# Nanobody design against a YCII-related domain

The target was a YCII-related domain-containing protein from Actinomycetota.

Target sequence: MKIAVFLYQDESIWANATEAEVEQYMAQHDAFSEAARQQGKIVAGEALPSVSTATTVRRRGDQVSLTDGPFAETAEQLGGFYVLDVPDLGVAVELVKLLPEYTVELRPITDY

Starting nanobody (both chains numbered sequentially): EVQLVESGGGLVQAGGSLRLSCVASGIDQDKESMAWYRQPPGNERDWVATILDSFTLPADSVKGRFTVSRDNAKNTLYLQMNSLEPEDTATYYCWDTDSPIWGQGTLVTVSS

All structures and binding effects below were computed, not measured, and however plausible, they remain predictions.

## Variant 1: T50A

T50A made the nanobody a worse binder in the prediction. Its Thr50, in CDR2, had packed against target Leu98, and with alanine no reliable pose emerged. The shorter side chain probably left that leucine less well covered. The starting design remained the current lead.

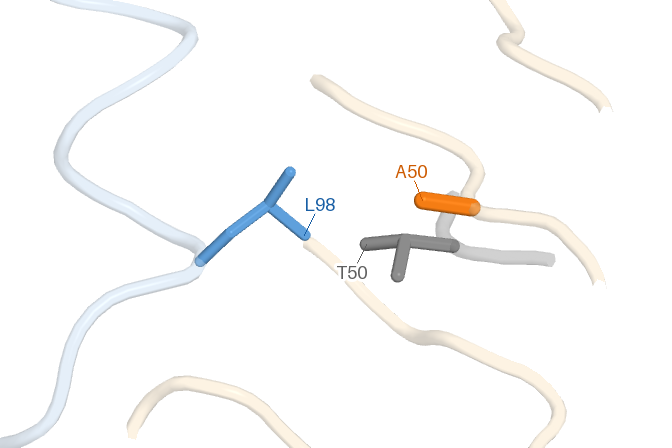
T50A beside target Leu98, with the old side chain gray, the new one orange and target residues blue. In every panel, a dashed line is a polar contact in that particular model; the text follows the consensus of the predictions, so the two can differ.

## Variant 2: P58L and D98F

P58L with D98F was predicted to bind far more loosely than the current lead. The backbone of binder Pro58 (CDR2) had hydrogen-bonded to target Gln38, while binder Asp98 (CDR3) only grazed target Glu101. The variant could not be placed with confidence, so neither change could be singled out. Both were dropped.

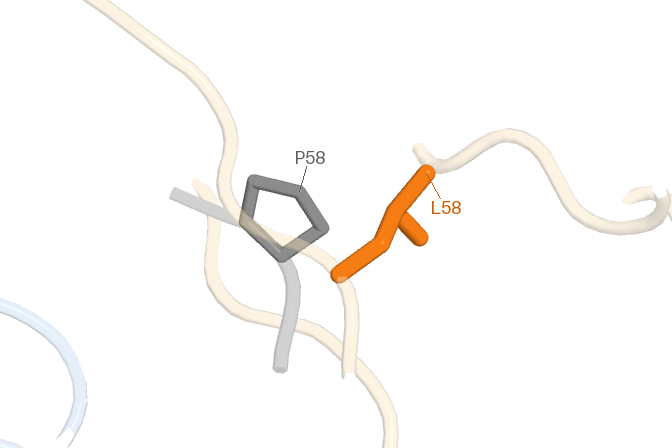
P58L, with no target residue near enough to be drawn.

## Variant 3: D53L

Following D53L, predicted binding was greatly reduced. Binder Asp53, in CDR2, had formed a salt bridge with target Lys97. Leucine is similar in size but uncharged, and the loss of that pairing may explain why the modelled complex became uncertain. Aspartate stayed.

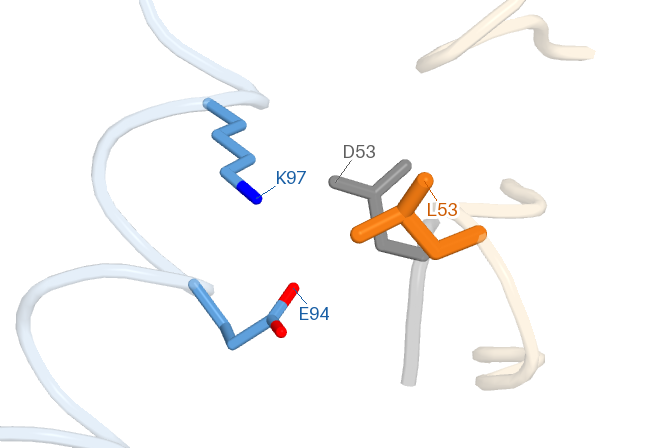
D53L laid onto the earlier design's pose, with target Glu94 and Lys97.

## Variant 4: F55L and P58S

Together, F55L and P58S yielded a tighter predicted binder. In CDR2, Phe55 had rested against target Glu94, which Leu55 only brushed. Ser58 kept the backbone hydrogen bond to target Gln38 that proline had made. These contacts did not explain the gain, and neither change was tested alone. This variant became the current lead.

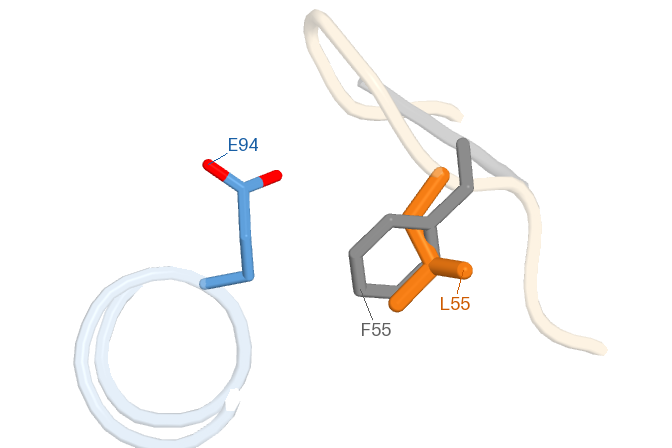
F55L beside target Glu94.

## Variant 5: L52Y and S58L

With L52Y and S58L in place, predicted binding fell sharply. Binder Leu52, in CDR2, had nestled against target Glu94, Lys97 and Leu98, and Ser58 had bonded to target Gln38. No dependable pose remained. Tyrosine may have been too bulky for its site, although leucine at 58 had also appeared in variant 2 and could have contributed. The lead was unchanged.

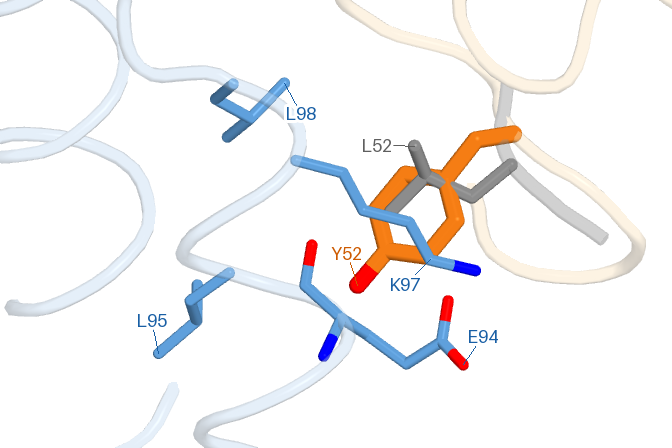
L52Y among target Glu94, Leu95, Lys97 and Leu98.

## Variant 6: T50V, L55R and A59P

The CDR2 changes T50V, L55R and A59P made the nanobody bind far worse in the model. Thr50 had packed against target Leu98, while Leu55 lightly touched target Glu94, and Ala59 skimmed target Glu34 and Gln38. Arginine might in principle pair with Glu94, but no trustworthy complex showed this. A lost hydroxyl, a new charge and a stiffer backbone arrived together, so the cause was unresolved. None was kept.

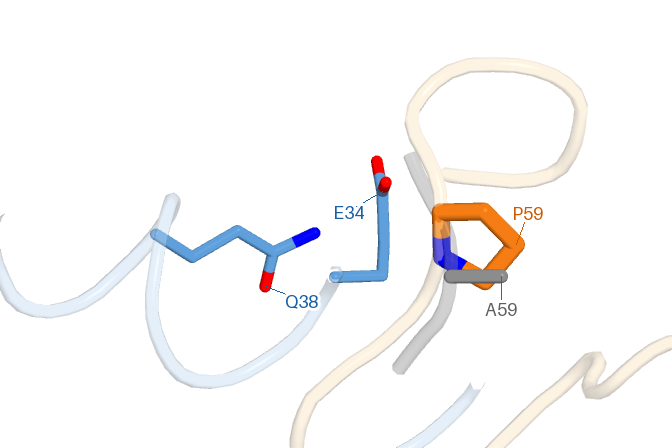
A59P near target Glu34 and Gln38.

## Variant 7: L52T

L52T was predicted to bind more tightly than the current lead. Binder Leu52 had offered only packing, against target Glu94, Lys97 and Leu98. Thr52 gave up Leu98, stayed against Lys97 and hydrogen-bonded to Glu94.

Other binder residues gained contacts too. In CDR1, Glu32 formed a salt bridge with target Lys97, and Ser33 hydrogen-bonded to that lysine's backbone. In CDR2, the backbone of Ser54 bonded to target Glu94. A small hydroxyl-bearing residue apparently suited this charged stretch of helix and may have let both loops settle closer. The variant became the current lead.

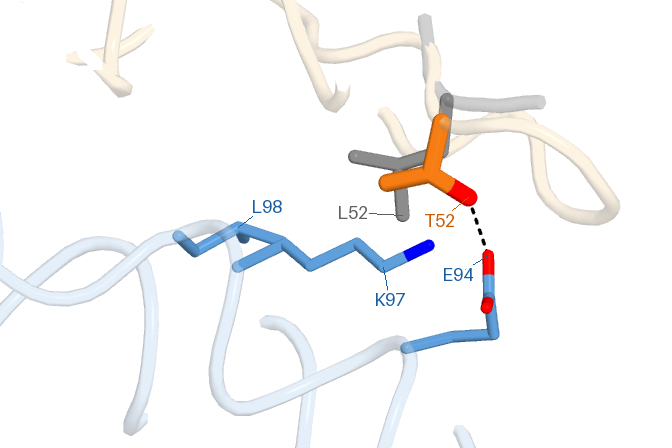
L52T with target Glu94, Lys97 and Leu98.

## Variant 8: T50V and T97I

Following T50V and T97I, modelled binding dropped steeply, and the pose became uncertain. Binder Thr50 had lain against target Leu98, and binder Thr97, in CDR3, had hydrogen-bonded to the backbone of target Lys97. Both changes removed a hydroxyl. Isoleucine's side chain could not supply that bond, a plausible cost, though valine's share was unknown. Both threonines stayed.

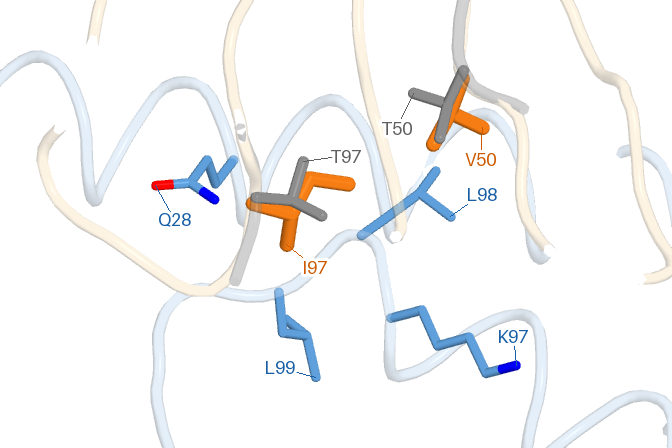
T97I and T50V laid onto the earlier design's pose, with target Gln28, Lys97, Leu98 and Leu99.

## Variant 9: S54N, L57V and T97N

S54N, L57V and T97N, applied together, yielded a stronger predicted binder. Binder Asn54 kept serine's packing and backbone hydrogen bond with target Glu94 and added a side-chain bond to it. Also in CDR2, Val57 packed against target Ala35, whereas leucine had met target Gln39 and Leu98. Binder Asn97 preserved the bond to the backbone of target Lys97 and also reached target Gln28.

Elsewhere, binder Ser33 gained packing against target Lys97 and binder Leu55 against target Leu95, while framework Tyr37 lost touch with target Ala27. Asparagine's amide can both donate and accept hydrogen bonds, which may have suited these polar partners, but no change could be credited alone. All three entered the current lead.

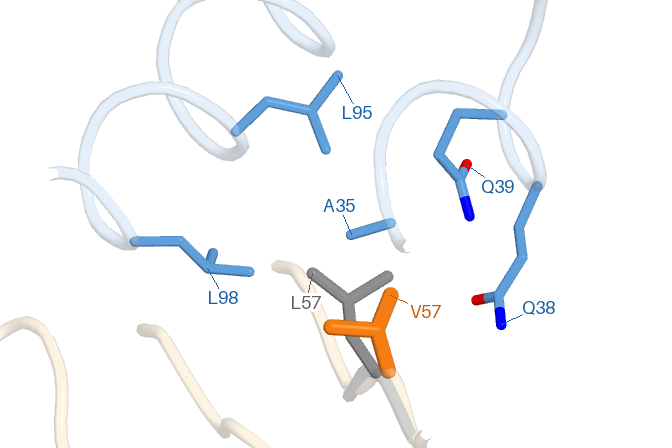
L57V among target Ala35, Gln38, Gln39, Leu95 and Leu98.

## Variant 10: E32D, L55V and S58G

With E32D, L55V and S58G in place, computed binding fell a long way. Binder Glu32 had packed and paired with target Lys97, Leu55 had covered target Glu94 and Leu95, and Ser58 had bonded to target Gln38. Each side chain was shortened, and no convincing pose resulted. Lost reach or glycine's flexibility could have been responsible. The lead was retained.

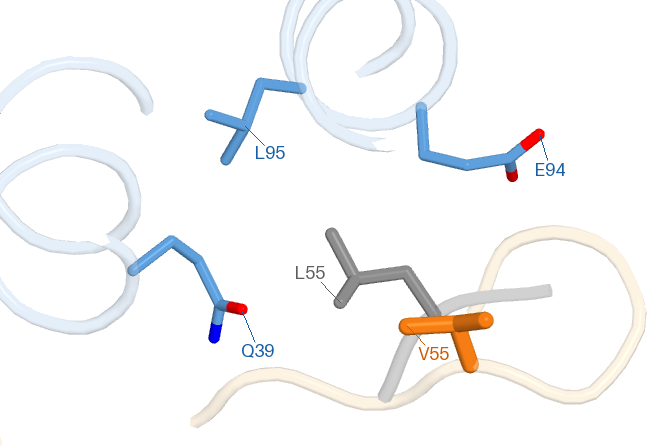
L55V laid onto the earlier design's pose, with target Gln39, Glu94 and Leu95.

## Variant 11: L55N

L55N made the nanobody a much weaker binder in the prediction, with no secure placement on the target. Binder Leu55 had packed against target Glu94 and Leu95. Asparagine is similar in size but polar, which suggested that this position needed a hydrophobic surface facing Leu95. Leucine stayed.

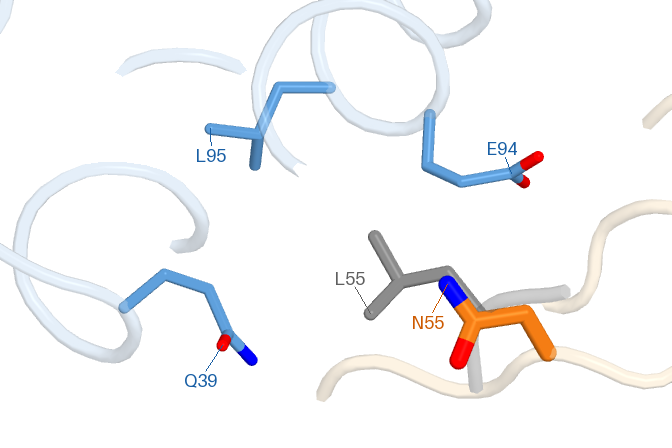
L55N near target Gln39, Glu94 and Leu95.

## Variant 12: L55Y, S58Q and W95N

The combination of L55Y, S58Q and W95N was expected to bind far more loosely than the current lead. It altered binder Leu55, against target Glu94 and Leu95; Ser58, bonded to target Gln38; and Trp95 of CDR3, against target Gln24 and Gln28. The pose was unreliable. Losing tryptophan's broad ring may have mattered, but its effect was not isolated. The changes were discarded.

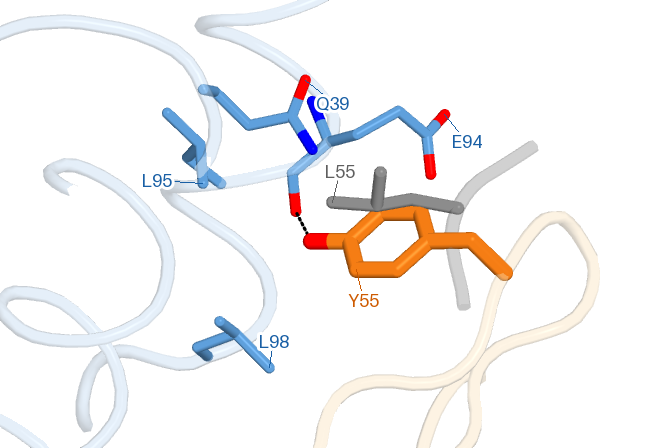
L55Y among target Gln39, Glu94, Leu95 and Leu98.

## Variant 13: S33P

Following S33P, predicted binding was much reduced, leaving no well-defined complex. Binder Ser33 had packed against target Lys97 and hydrogen-bonded to its backbone. Proline has no hydrogen-bond donor and restricts the chain, so it may have both removed the bond and distorted CDR1. Serine was kept.

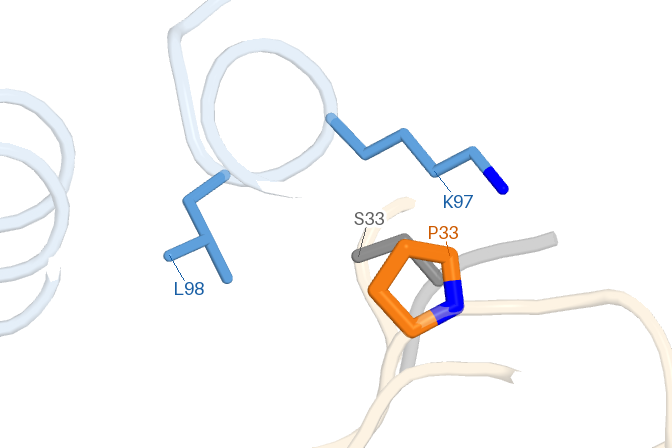
S33P beside target Lys97 and Leu98.

## Variant 14: T52W

T52W yielded a far looser predicted binder that could not be positioned reliably. Binder Thr52 had hydrogen-bonded to target Glu94 and packed against target Lys97. Tryptophan removed the hydroxyl and probably crowded the helix, consistent with the earlier gain from replacing leucine with a smaller, polar residue. Threonine stayed.

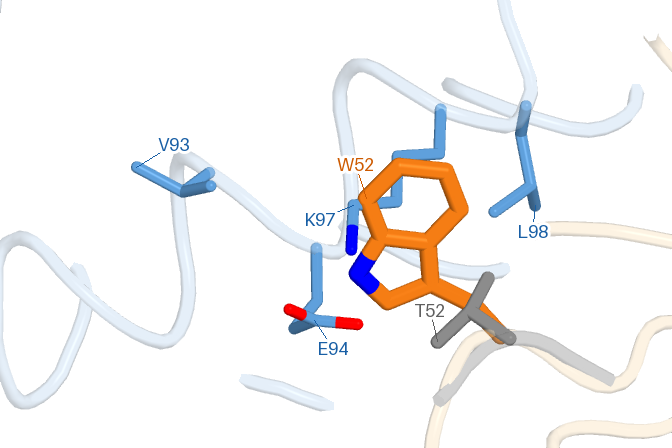
T52W laid onto the earlier design's pose, with target Val93, Glu94, Lys97 and Leu98.

## Variant 15: T50Y and S58T

With T50Y and S58T in place, predicted binding fell markedly. Binder Tyr50 kept threonine's packing against target Leu98, added packing against target Lys97 and hydrogen-bonded to the backbone of target Glu94. Thr58 preserved the backbone bond to target Gln38.

However, binder Thr52 no longer packed against target Lys97, Asn54 lost its backbone bond to target Glu94, and framework Asp60 stopped packing against target Glu34. The large ring may have made its contacts by displacing its neighbours, although Thr58 could not be excluded. New contacts at a changed residue thus did not guarantee a better interface. The lead stood.

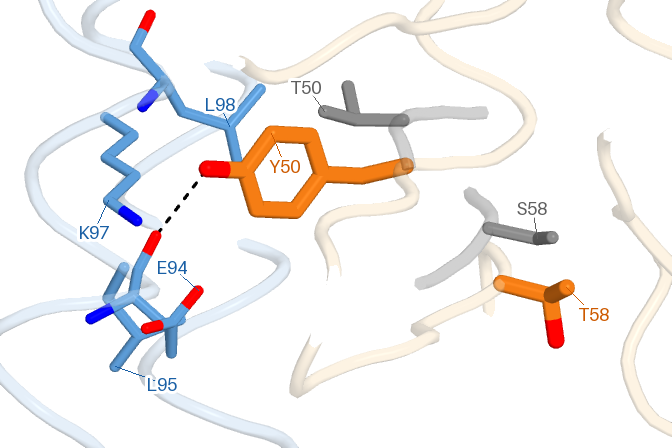
T50Y and S58T, with target Glu94, Leu95, Lys97 and Leu98.

## Variant 16: T52V, L55Y and N97H

T52V, L55Y and N97H made modelled binding much worse and left the pose in doubt. Valine lacked the hydroxyl with which binder Thr52 bonded to target Glu94. Tyrosine enlarged the residue facing target Glu94 and Leu95, and histidine replaced the amide linking target Gln28 to the backbone of target Lys97. Any of these could have contributed, and none was carried forward.

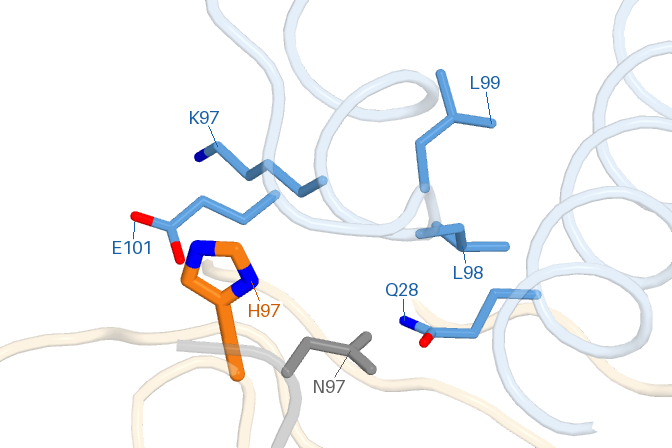
N97H laid onto the earlier design's pose, with target Gln28, Lys97, Leu98, Leu99 and Glu101.

## Variant 17: S33E

S33E was predicted to bind far more weakly than the current lead and gave no credible pose. Glutamate might seem a natural partner for target Lys97, but binder Ser33 had lain against that residue and bonded to its backbone. A carboxylate cannot donate a hydrogen bond to a backbone carbonyl, and binder Glu32 already supplied the opposite charge. As with proline, the loss of a small donor was a likely cause. Serine remained.

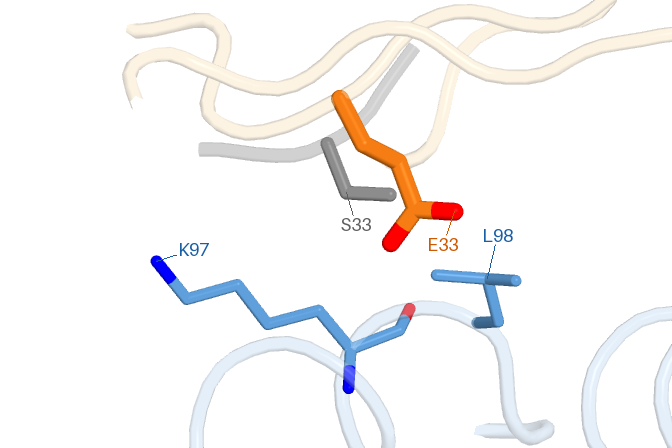
S33E beside target Lys97 and Leu98.

## The resulting design

Variant 9 was the best overall, carrying L52T, S54N, F55L, L57V, P58S and T97N. It was predicted to bind far better than the starting nanobody, with moderate confidence in its interface.

Final sequence: EVQLVESGGGLVQAGGSLRLSCVASGIDQDKESMAWYRQPPGNERDWVATITDNLTVSADSVKGRFTVSRDNAKNTLYLQMNSLEPEDTATYYCWDNDSPIWGQGTLVTVSS

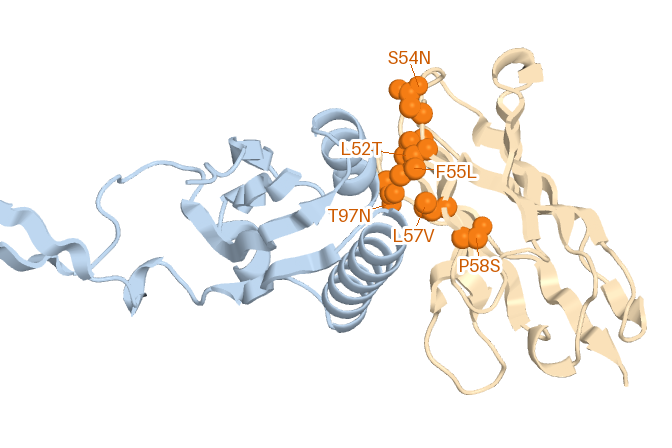
The whole final complex, with the target pale blue, the binder pale orange and side chains that differ from the start as orange spheres.

## What the target wants from a binder

Along the target helix bearing Glu94, Leu95, Lys97 and Leu98, the predictions favored compact polar partners beside modest hydrophobic packing. Target Glu94 took hydrogen bonds from binder Thr52 and Asn54. Target Lys97 paired with binder Glu32 and offered its backbone to Ser33 and Asn97. Binder Leu55 covered target Leu95, and Thr50 covered target Leu98. Binder Asp53 also appeared worth keeping, although its original salt bridge was absent from the final model.

On the target's other helical stretch, binder Trp95 and framework Trp102 packed against Gln24, Trp95 and Asn97 met Gln28, framework Trp47 covered Ala31 and Glu34, and Val57 met Ala35. Binder Ser58 and Asp60 hydrogen-bonded to target Gln38. Like charges remained close between binder Asp60 and target Glu34, and between binder Glu44 and target Glu23, but their cost was untested.

Single changes argued against alanine at binder position 50, tryptophan at 52, leucine at 53, asparagine at 55, and proline or glutamate at 33. Tyrosine at 50, 52 or 55 was disfavored only in combinations. Overall, the predictions favored small hydrogen-bonding side chains near target Glu94 and Lys97, a leucine against target Leu95, and no added bulk that might displace these contacts.